# Mutational analysis of a nanobody designed against exodeoxyribonuclease V

The target was the exodeoxyribonuclease V alpha subunit from Pseudomonadota.

Target sequence: MKTSSNLPHNTDHPQEKLQGSVERVTFHSESSGFCVLRVKVKGQRELITVIGSAASATAGEYIDCLGFWVNDRQHGQQFKTVSIKIVPPTTAKAV

Starting nanobody, numbered sequentially: QVQLQESGGGLVQPGGSLRLSCAASGTSIGLYALGWYRQAPGKERELVASIEPNGITEYAESVEGRFTISRDNVKNTLYLQMNSLKPEDTAMYYCRDYIYDSWGQGTQVTVSS

Backbone model:
Amino acid sequence: MKTSSNLPHNTDHPQEKLQGSVERVTFHSESSGFCVLRVKVKGQRELITVIGSAASATAGEYIDCLGFWVNDRQHGQQFKTVSIKIVPPTTAKAV
Amino acid sequence: QVQLQESGGGLVQPGGSLRLSCAASGTSIGLYALGWYRQAPGKERELVASIEPNGITEYAESVEGRFTISRDNVKNTLYLQMNSLKPEDTAMYYCRDYIYDSWGQGTQVTVSS
Repeated sequence: MKTSSNLPHNTDHPQEKLQGSVERVTFHSESSGFCVLRVKVKGQRELITVIGSAASATAGEYIDCLGFWVNDRQHGQQFKTVSIKIVPPTTAKAV
Repeated sequence: QVQLQESGGGLVQPGGSLRLSCAASGTSIGLYALGWYRQAPGKERELVASIEPNGITEYAESVEGRFTISRDNVKNTLYLQMNSLKPEDTAMYYCRDYIYDSWGQGTQVTVSS
């Protein structure tokens, strides 16, 4: 046991997973990749605001995110990401 | 809820300068992606400048080199420094929070002799 009451590398901020389809891209910077996405997540009635960085951001893409839920009384529930991966469609490529 | 309040507009002669301010409340400034937009009579609202939480900025071509967006994390305030103003810059100027898609009320900038 030691620093900040943990195994210093493994317990500082446990990450969570979020998967869903991008319904809308509210903001995307092509220069930095910073983005704000509205994401449809299975099991969630409302769209989830996802904040992160991605080289491209397109409505209709399926994404796999690592990050943290942030509960803000004024702005609702948000998912701040450490990483965003675009997951290819599972269906065979058309043509 | 995010509250945005613009100020600093006014009447100025061509070649003059103004600094617009947008005071934000309801969350810490580090959570915001923010921008300035403007709308001239009879035209659509257009992006002027944007700033990300990490400080990266982007500008419309029509204002690049003349306008500077900046942010003061201590005051939780967004700024737009406008130099070398032209009559074409006459518009209502708005700040926007991209995370919650919120807009301020606007501040009028009028550039005329």

All structures and mutational effects described here were computed, not measured.

## 1. Ser50→Leu/Glu52→Trp

The Ser50→Leu/Glu52→Trp mutant was predicted to bind more weakly than the starting design, which remained the running best. In CDR2, Ser50 had grazed target Phe27, while Glu52 had rested against target Phe27 and Phe34 and hydrogen-bonded to target Ser29 and Ser32. The mutant could not be placed reliably, perhaps because bulky hydrophobic residues suited this partly polar site poorly.

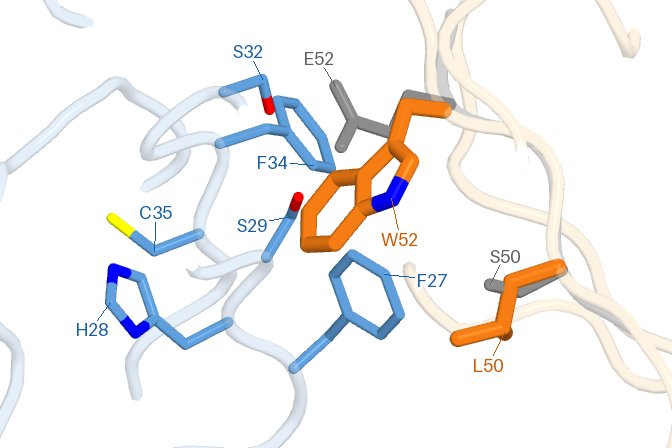
Ser50→Leu/Glu52→Trp laid onto the earlier pose near target Phe27, Ser29, Ser32 and Phe34, with old side chains gray, new ones orange and target residues blue. Each close-up shows one of several predicted models, with close polar atoms joined by dashes; the text follows the consensus of the predictions, so the two can differ.

## 2. Tyr32→Phe/Ile99→Pro

Introducing Tyr32→Phe/Ile99→Pro impaired predicted binding. Tyr32 in CDR1 had made no consistent contact, whereas Ile99 in CDR3 had lain against target Ile51. No dependable binding arrangement emerged. Proline restricts the backbone and lacks an amide hydrogen, so it may have disturbed CDR3, although neither mutation was tested alone.

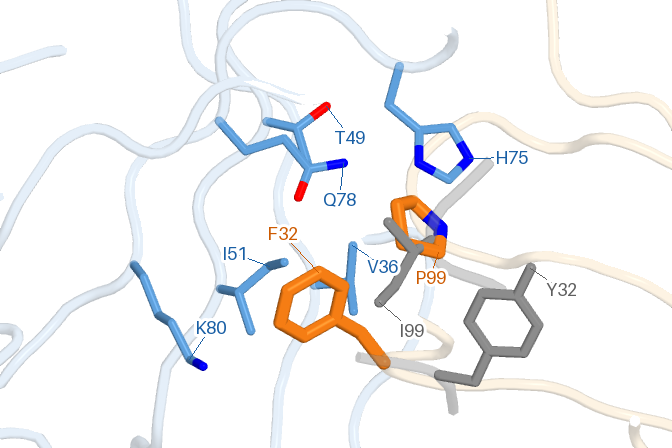
Tyr32→Phe/Ile99→Pro with target Val36, Ile51 and His75.

## 3. Thr27→Val/Leu31→Ala

The computed outcome of Thr27→Val/Leu31→Ala was essentially no change, and the mutant was not kept. In CDR1, Thr27 had brushed target Gln74 and Leu31 had brushed target Lys80. Neither replacement held a contact, suggesting that these marginal interactions contributed little.

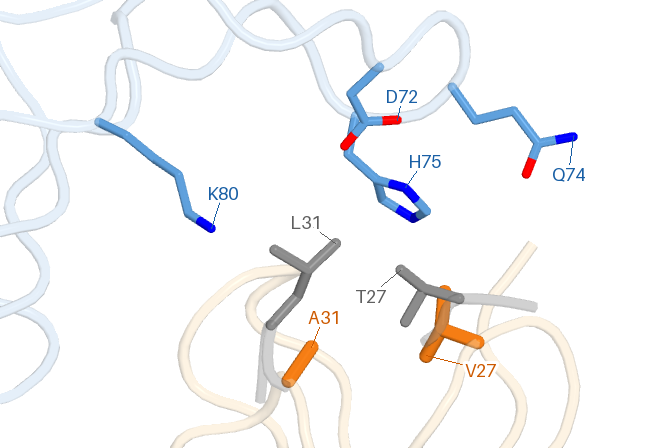
Thr27→Val/Leu31→Ala with target Gln74 and Lys80.

## 4. Tyr98→Val/Tyr100→Phe

The Tyr98→Val/Tyr100→Phe mutant was expected to bind on par with the running best and was set aside. In CDR3, Val98 preserved the contact with target Phe27, and Phe100 that with target His75. New hydrogen bonds joined the Phe100 backbone to target Arg38 and binder Arg96 to the backbone of target Thr26. Neither tyrosine hydroxyl appeared essential.

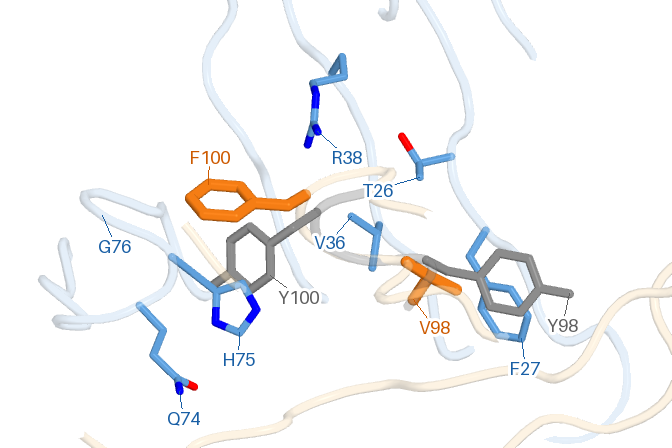
Tyr98→Val/Tyr100→Phe with target Thr26, Phe27, Arg38 and His75.

## 5. Leu31→Asp/Tyr32→Asp

Leu31→Asp/Tyr32→Asp improved modelled binding, and this mutant became the running best. The light contact between Leu31 and target Lys80 disappeared, and neither CDR1 aspartate engaged the target consistently, so contacts did not explain the gain. Added negative charge may have complemented basic target residues such as Lys80 from a distance.

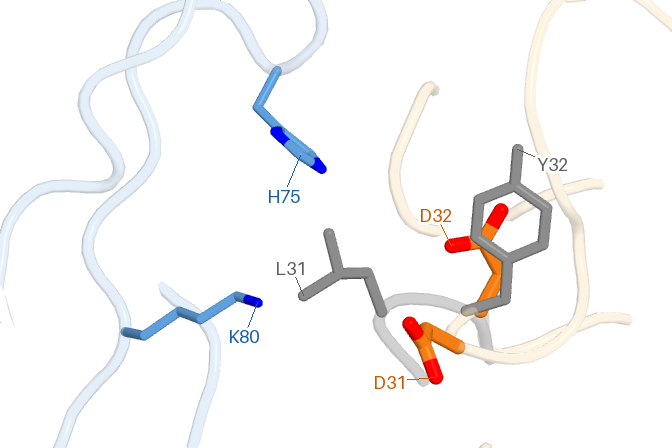
Leu31→Asp/Tyr32→Asp with target His75 and Lys80.

## 6. Arg96→His/Tyr98→Phe

For Arg96→His/Tyr98→Phe, predicted engagement was about the same, and the running best stood. In CDR3, histidine removed the close approach of like charges between Arg96 and target Arg24 but found no partner itself. Phe98 still lay against target Thr26 and Phe27, and the backbones of Phe98 and Ile99 gained hydrogen bonds to target Arg38. These seemingly favorable changes brought no net benefit.

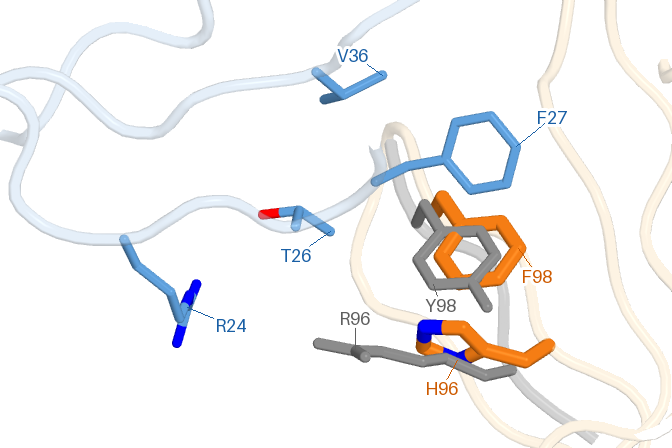
Arg96→His/Tyr98→Phe with target Arg24, Thr26 and Phe27.

## 7. Ser50→Phe/Ile99→Leu

The Ser50→Phe/Ile99→Leu mutant was predicted to bind far more weakly than the running best. Ser50 had sat against target Phe27 and Ile99 against target Ile51, but the mutant had no reliable placement. A rigid ring at binder position 50 may have crowded the interface, or leucine's different branching may have fitted poorly at position 99.

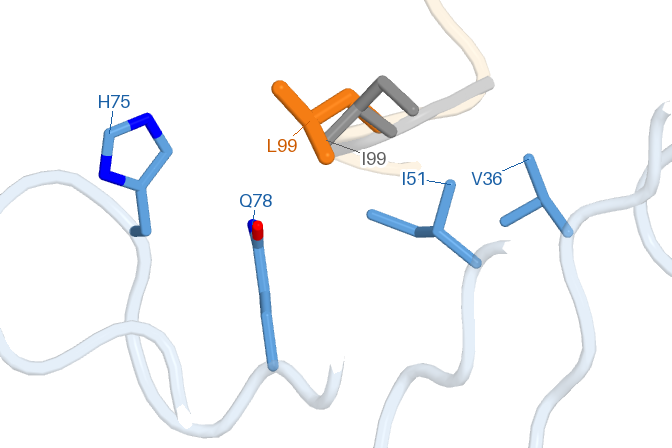
Ile99→Leu laid onto the earlier pose near target Val36 and Ile51.

## 8. Tyr98→Ile

On its own, Tyr98→Ile had little effect on computed binding and was not retained. Isoleucine stayed against target Phe27 and exchanged target Thr26 for Val36, while binder Glu52 lost its contact with Phe27 and its hydrogen bond to target Ser29. Position 98 apparently needed hydrophobic surface rather than an aromatic ring specifically.

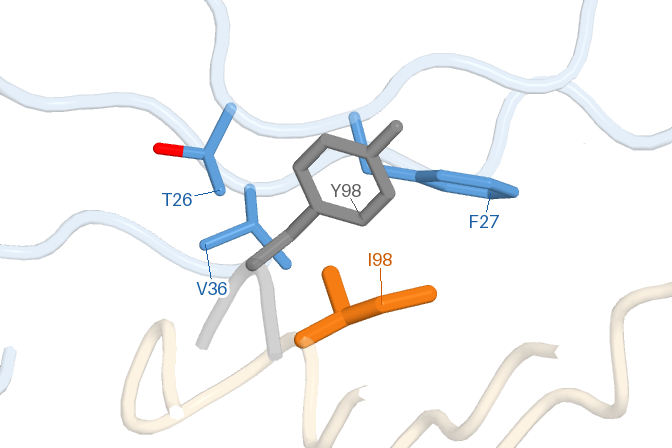
Tyr98→Ile with target Thr26, Phe27 and Val36.

## 9. Ser50→Arg

The predicted outcome of Ser50→Arg was an improvement, and the mutation was carried forward. Arginine kept the contact with target Phe27 and added a hydrogen bond to the backbone of target His28. The backbone of binder Ile99 gained a hydrogen bond to target Arg38, while binder Glu58 lost its bond to target Ser29. A long, flexible side chain ending in hydrogen-bond donors probably suited a site offering both an aromatic ring and an accessible strand backbone.

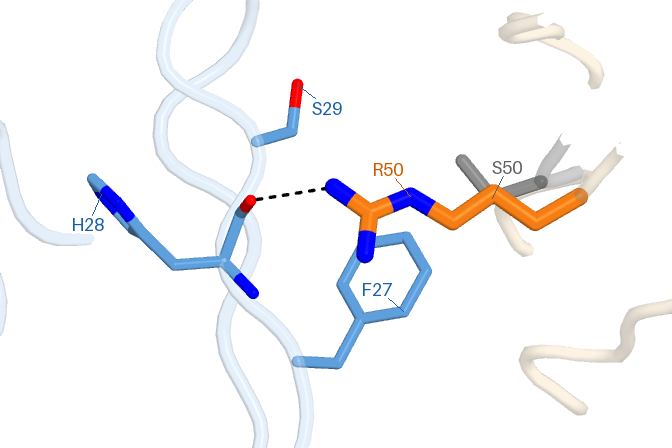
Ser50→Arg with target Phe27, His28 and Ser29.

## 10. Asp101→Gly

The Asp101→Gly mutant was expected to bind much more weakly than the running best. Glycine abolished the salt bridge from CDR3 to target Arg24. Hydrogen bonds also vanished between binder Arg50 and target His28, and between the Tyr98 and Ile99 backbones and target Arg38. A new salt bridge from binder Asp31 to target Lys80 did not compensate. Asp101 thus seemed to anchor the wider interface, though glycine's flexibility may have added to the loss.

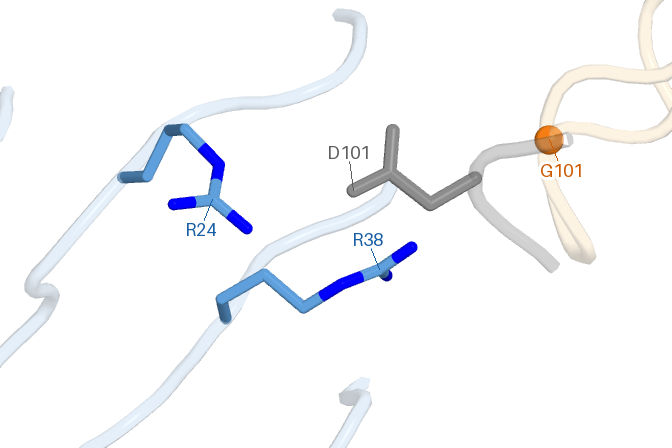
Asp101→Gly with target Arg24 and Arg38.

## 11. Ser28→Pro/Ile56→Val

Introducing Ser28→Pro/Ile56→Val weakened modelled binding. Position 28 in CDR1 had no lasting contact before or after. In CDR2, Ile56 had skimmed target Ser31 and Ser32, whereas valine reached only Ser31. So small a difference hardly explained the loss, and proline may instead have altered the shape of CDR1.

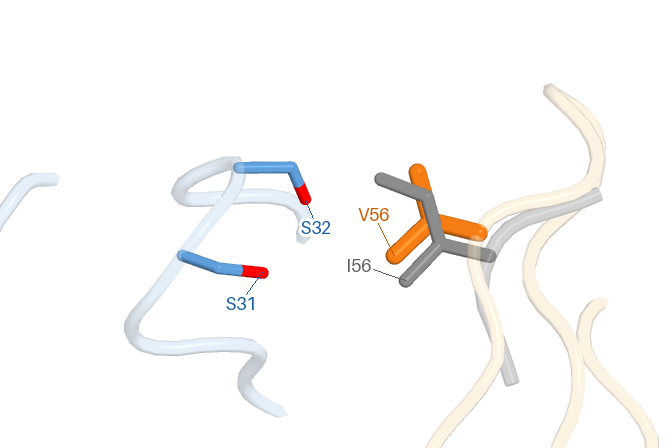
Ile56→Val with target Ser31 and Ser32.

## 12. Arg50→Lys/Asn54→Asp

The computed result of Arg50→Lys/Asn54→Asp was a large loss. Lysine retained the positive charge and the contact with target Phe27, but not the hydrogen bond to the target His28 backbone. Asp54, also in CDR2, lost asparagine's faint contact with target Ser32. Arginine's reach and guanidinium group may have mattered more than its charge, although Asp54 could have shared responsibility.

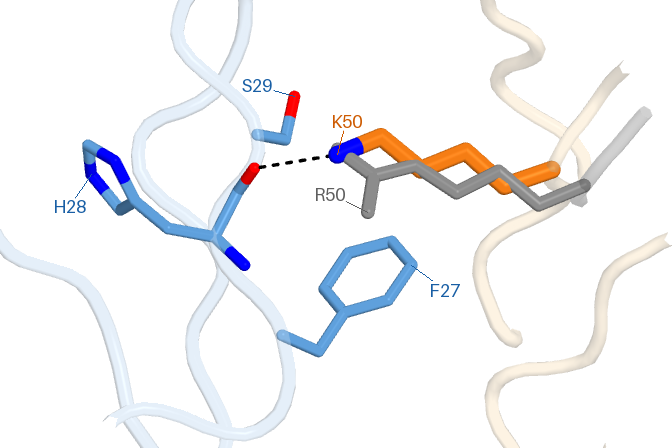
Arg50→Lys with target Phe27, His28 and Ser29.

## 13. Ile56→Val/Asp101→Gly

The Ile56→Val/Asp101→Gly mutant was predicted to fall far below the running best. Val56 only grazed target Ser31. The salt bridge to target Arg24 disappeared again, along with the hydrogen bonds from Arg50 to target His28 and from the CDR3 backbone to target Arg38. Asp101→Gly had done the same alone and was probably the main cause.

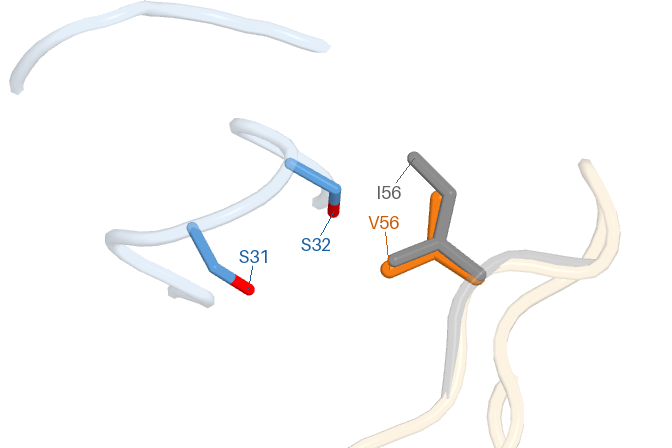
Ile56→Val near target Ser31 and Ser32, with the old binder laid onto the new pose.

## 14. Tyr98→Arg/Tyr100→Ile

Tyr98→Arg/Tyr100→Ile severely impaired predicted binding. Arg98 still touched target Phe27 and hydrogen-bonded to the target Thr26 backbone, but lost its own backbone bond to target Arg38. Ile100 bonded to Arg38 through its backbone, yet gave up tyrosine's contacts with target His75 and Gln78. Binder Arg50 also released target His28, while binder Asp31 paired with target Lys80. Positive charge near the target's arginines, loss of the ring at position 100, or both may have been responsible.

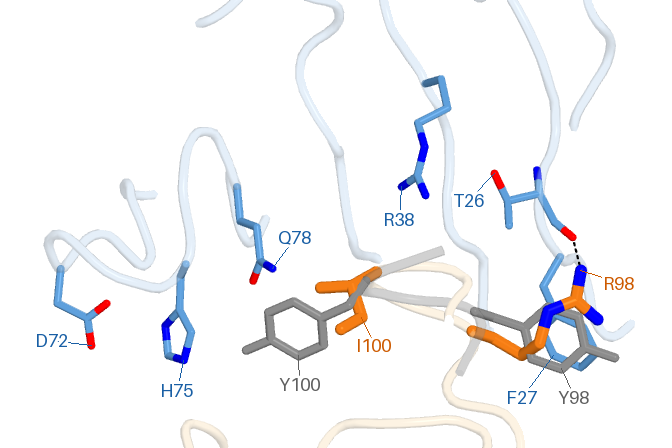
Tyr98→Arg/Tyr100→Ile with target Thr26, Phe27, Arg38, His75 and Gln78.

## 15. Arg50→Pro/Tyr100→Ser

The outcome of Arg50→Pro/Tyr100→Ser was a loss in modelled engagement. Proline stayed against target Phe27 but could not hydrogen-bond to target His28, and binder Ala33 lost contact with Phe27. Serine, much smaller than tyrosine, left target Gln78 and scarcely reached target His75. Binder Asp32 gained a hydrogen bond to His75 and Ile99 settled against it, apparently without making up the deficit.

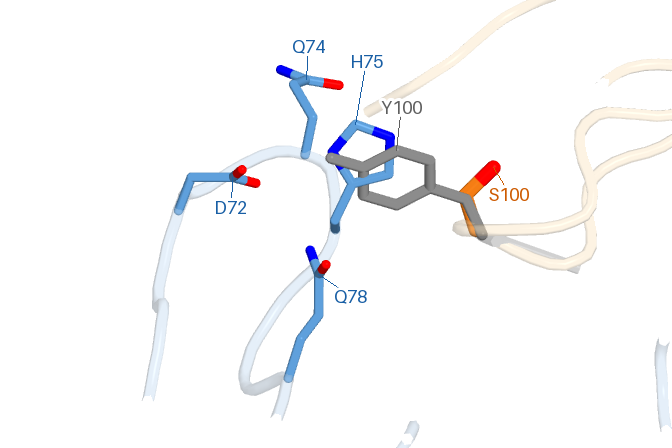
Tyr100→Ser with target His75 and Gln78.

## 16. Glu52→Asp/Ile56→Val

The Glu52→Asp/Ile56→Val mutant was expected to bind more strongly than the running best and replaced it. Asp52 kept the contacts with target Phe27 and Phe34 and the hydrogen bond to target Ser32, losing the one to target Ser29. Val56 now rested against Ser32, which isoleucine had only skimmed. The shorter pair may have let CDR2 fit this target loop more closely. Valine had not made that contact alongside Glu52, but neither mutation could be credited alone.

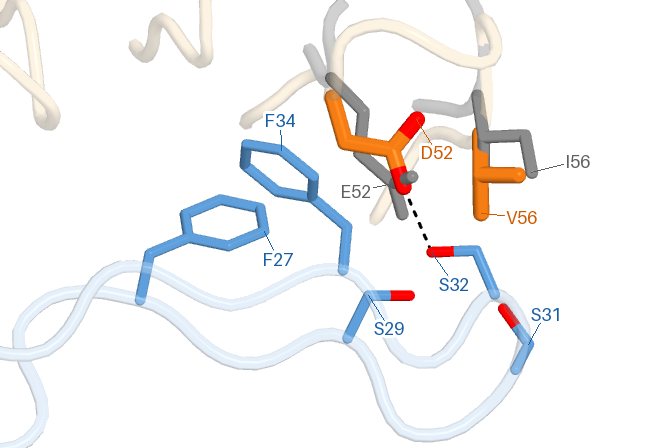
Glu52→Asp/Ile56→Val with target Phe27, Ser29, Ser32 and Phe34.

## 17. Gly26→Leu/Arg50→Ser

Introducing Gly26→Leu/Arg50→Ser greatly reduced predicted binding. Position 26 in CDR1 made no persistent contact with either residue. Restoring Ser50 preserved the contact with target Phe27 but removed the hydrogen bond to the target His28 backbone. This reversal of an earlier gain plausibly contributed, though replacing glycine may also have strained CDR1.

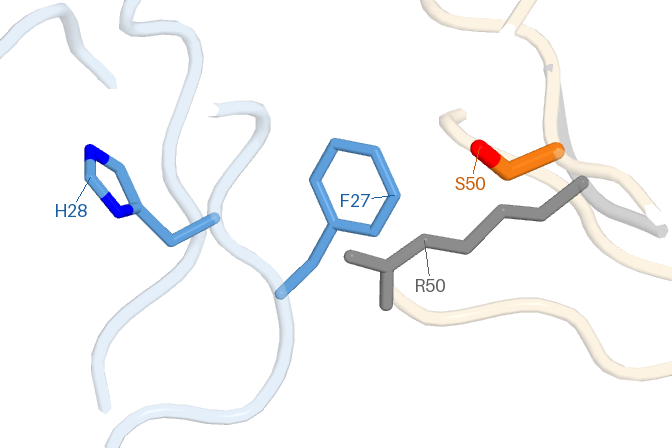
Arg50→Ser with target Phe27 and His28.

## The final design and the target's preferences

The best design was mutant 16, carrying Leu31→Asp/Tyr32→Asp/Ser50→Arg/Glu52→Asp/Ile56→Val. It was predicted to bind far better than the starting nanobody, with moderate confidence in the modelled interface.

Final sequence: QVQLQESGGGLVQPGGSLRLSCAASGTSIGDDALGWYRQAPGKERELVARIDPNGVTEYAESVEGRFTISRDNVKNTLYLQMNSLKPEDTAMYYCRDYIYDSWGQGTQVTVSS

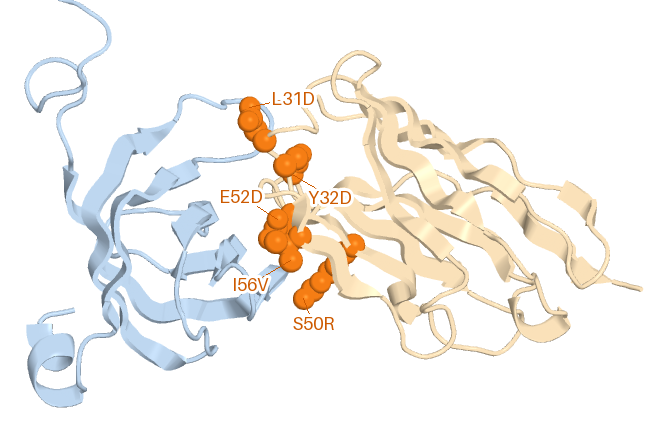
The whole final complex, with the target pale blue, the binder pale orange and side chains differing from the start as orange spheres.

The predictions favored a binder that covered the hydrophobic face of the target's strands and secured it with polar contacts. Binder Ala33, Arg50, Asp52, Pro53 and Tyr98 surrounded target Phe27 and Phe34, while Ile99 lay against target Val36 and Ile51. Arginine was preferred at position 50, where it also reached the target His28 backbone. Asp52 and Val56 together suited target Ser32, and aspartates at 31 and 32 were favored as a pair despite lacking steady contacts.

In CDR3, the predictions favored Asp101, which formed salt bridges with target Arg24 and Arg38, and a backbone at 98 and 99 able to hydrogen-bond to Arg38. Position 98 tolerated aromatic or branched hydrophobic residues, and position 100 fared best with an aromatic ring against target His75.

The clearest change to avoid was loss of Asp101. Evidence from double mutants also argued, less directly, against replacing Arg50 or Ile99, and against tryptophan at 52, arginine at 98, isoleucine or serine at 100, and proline at 28.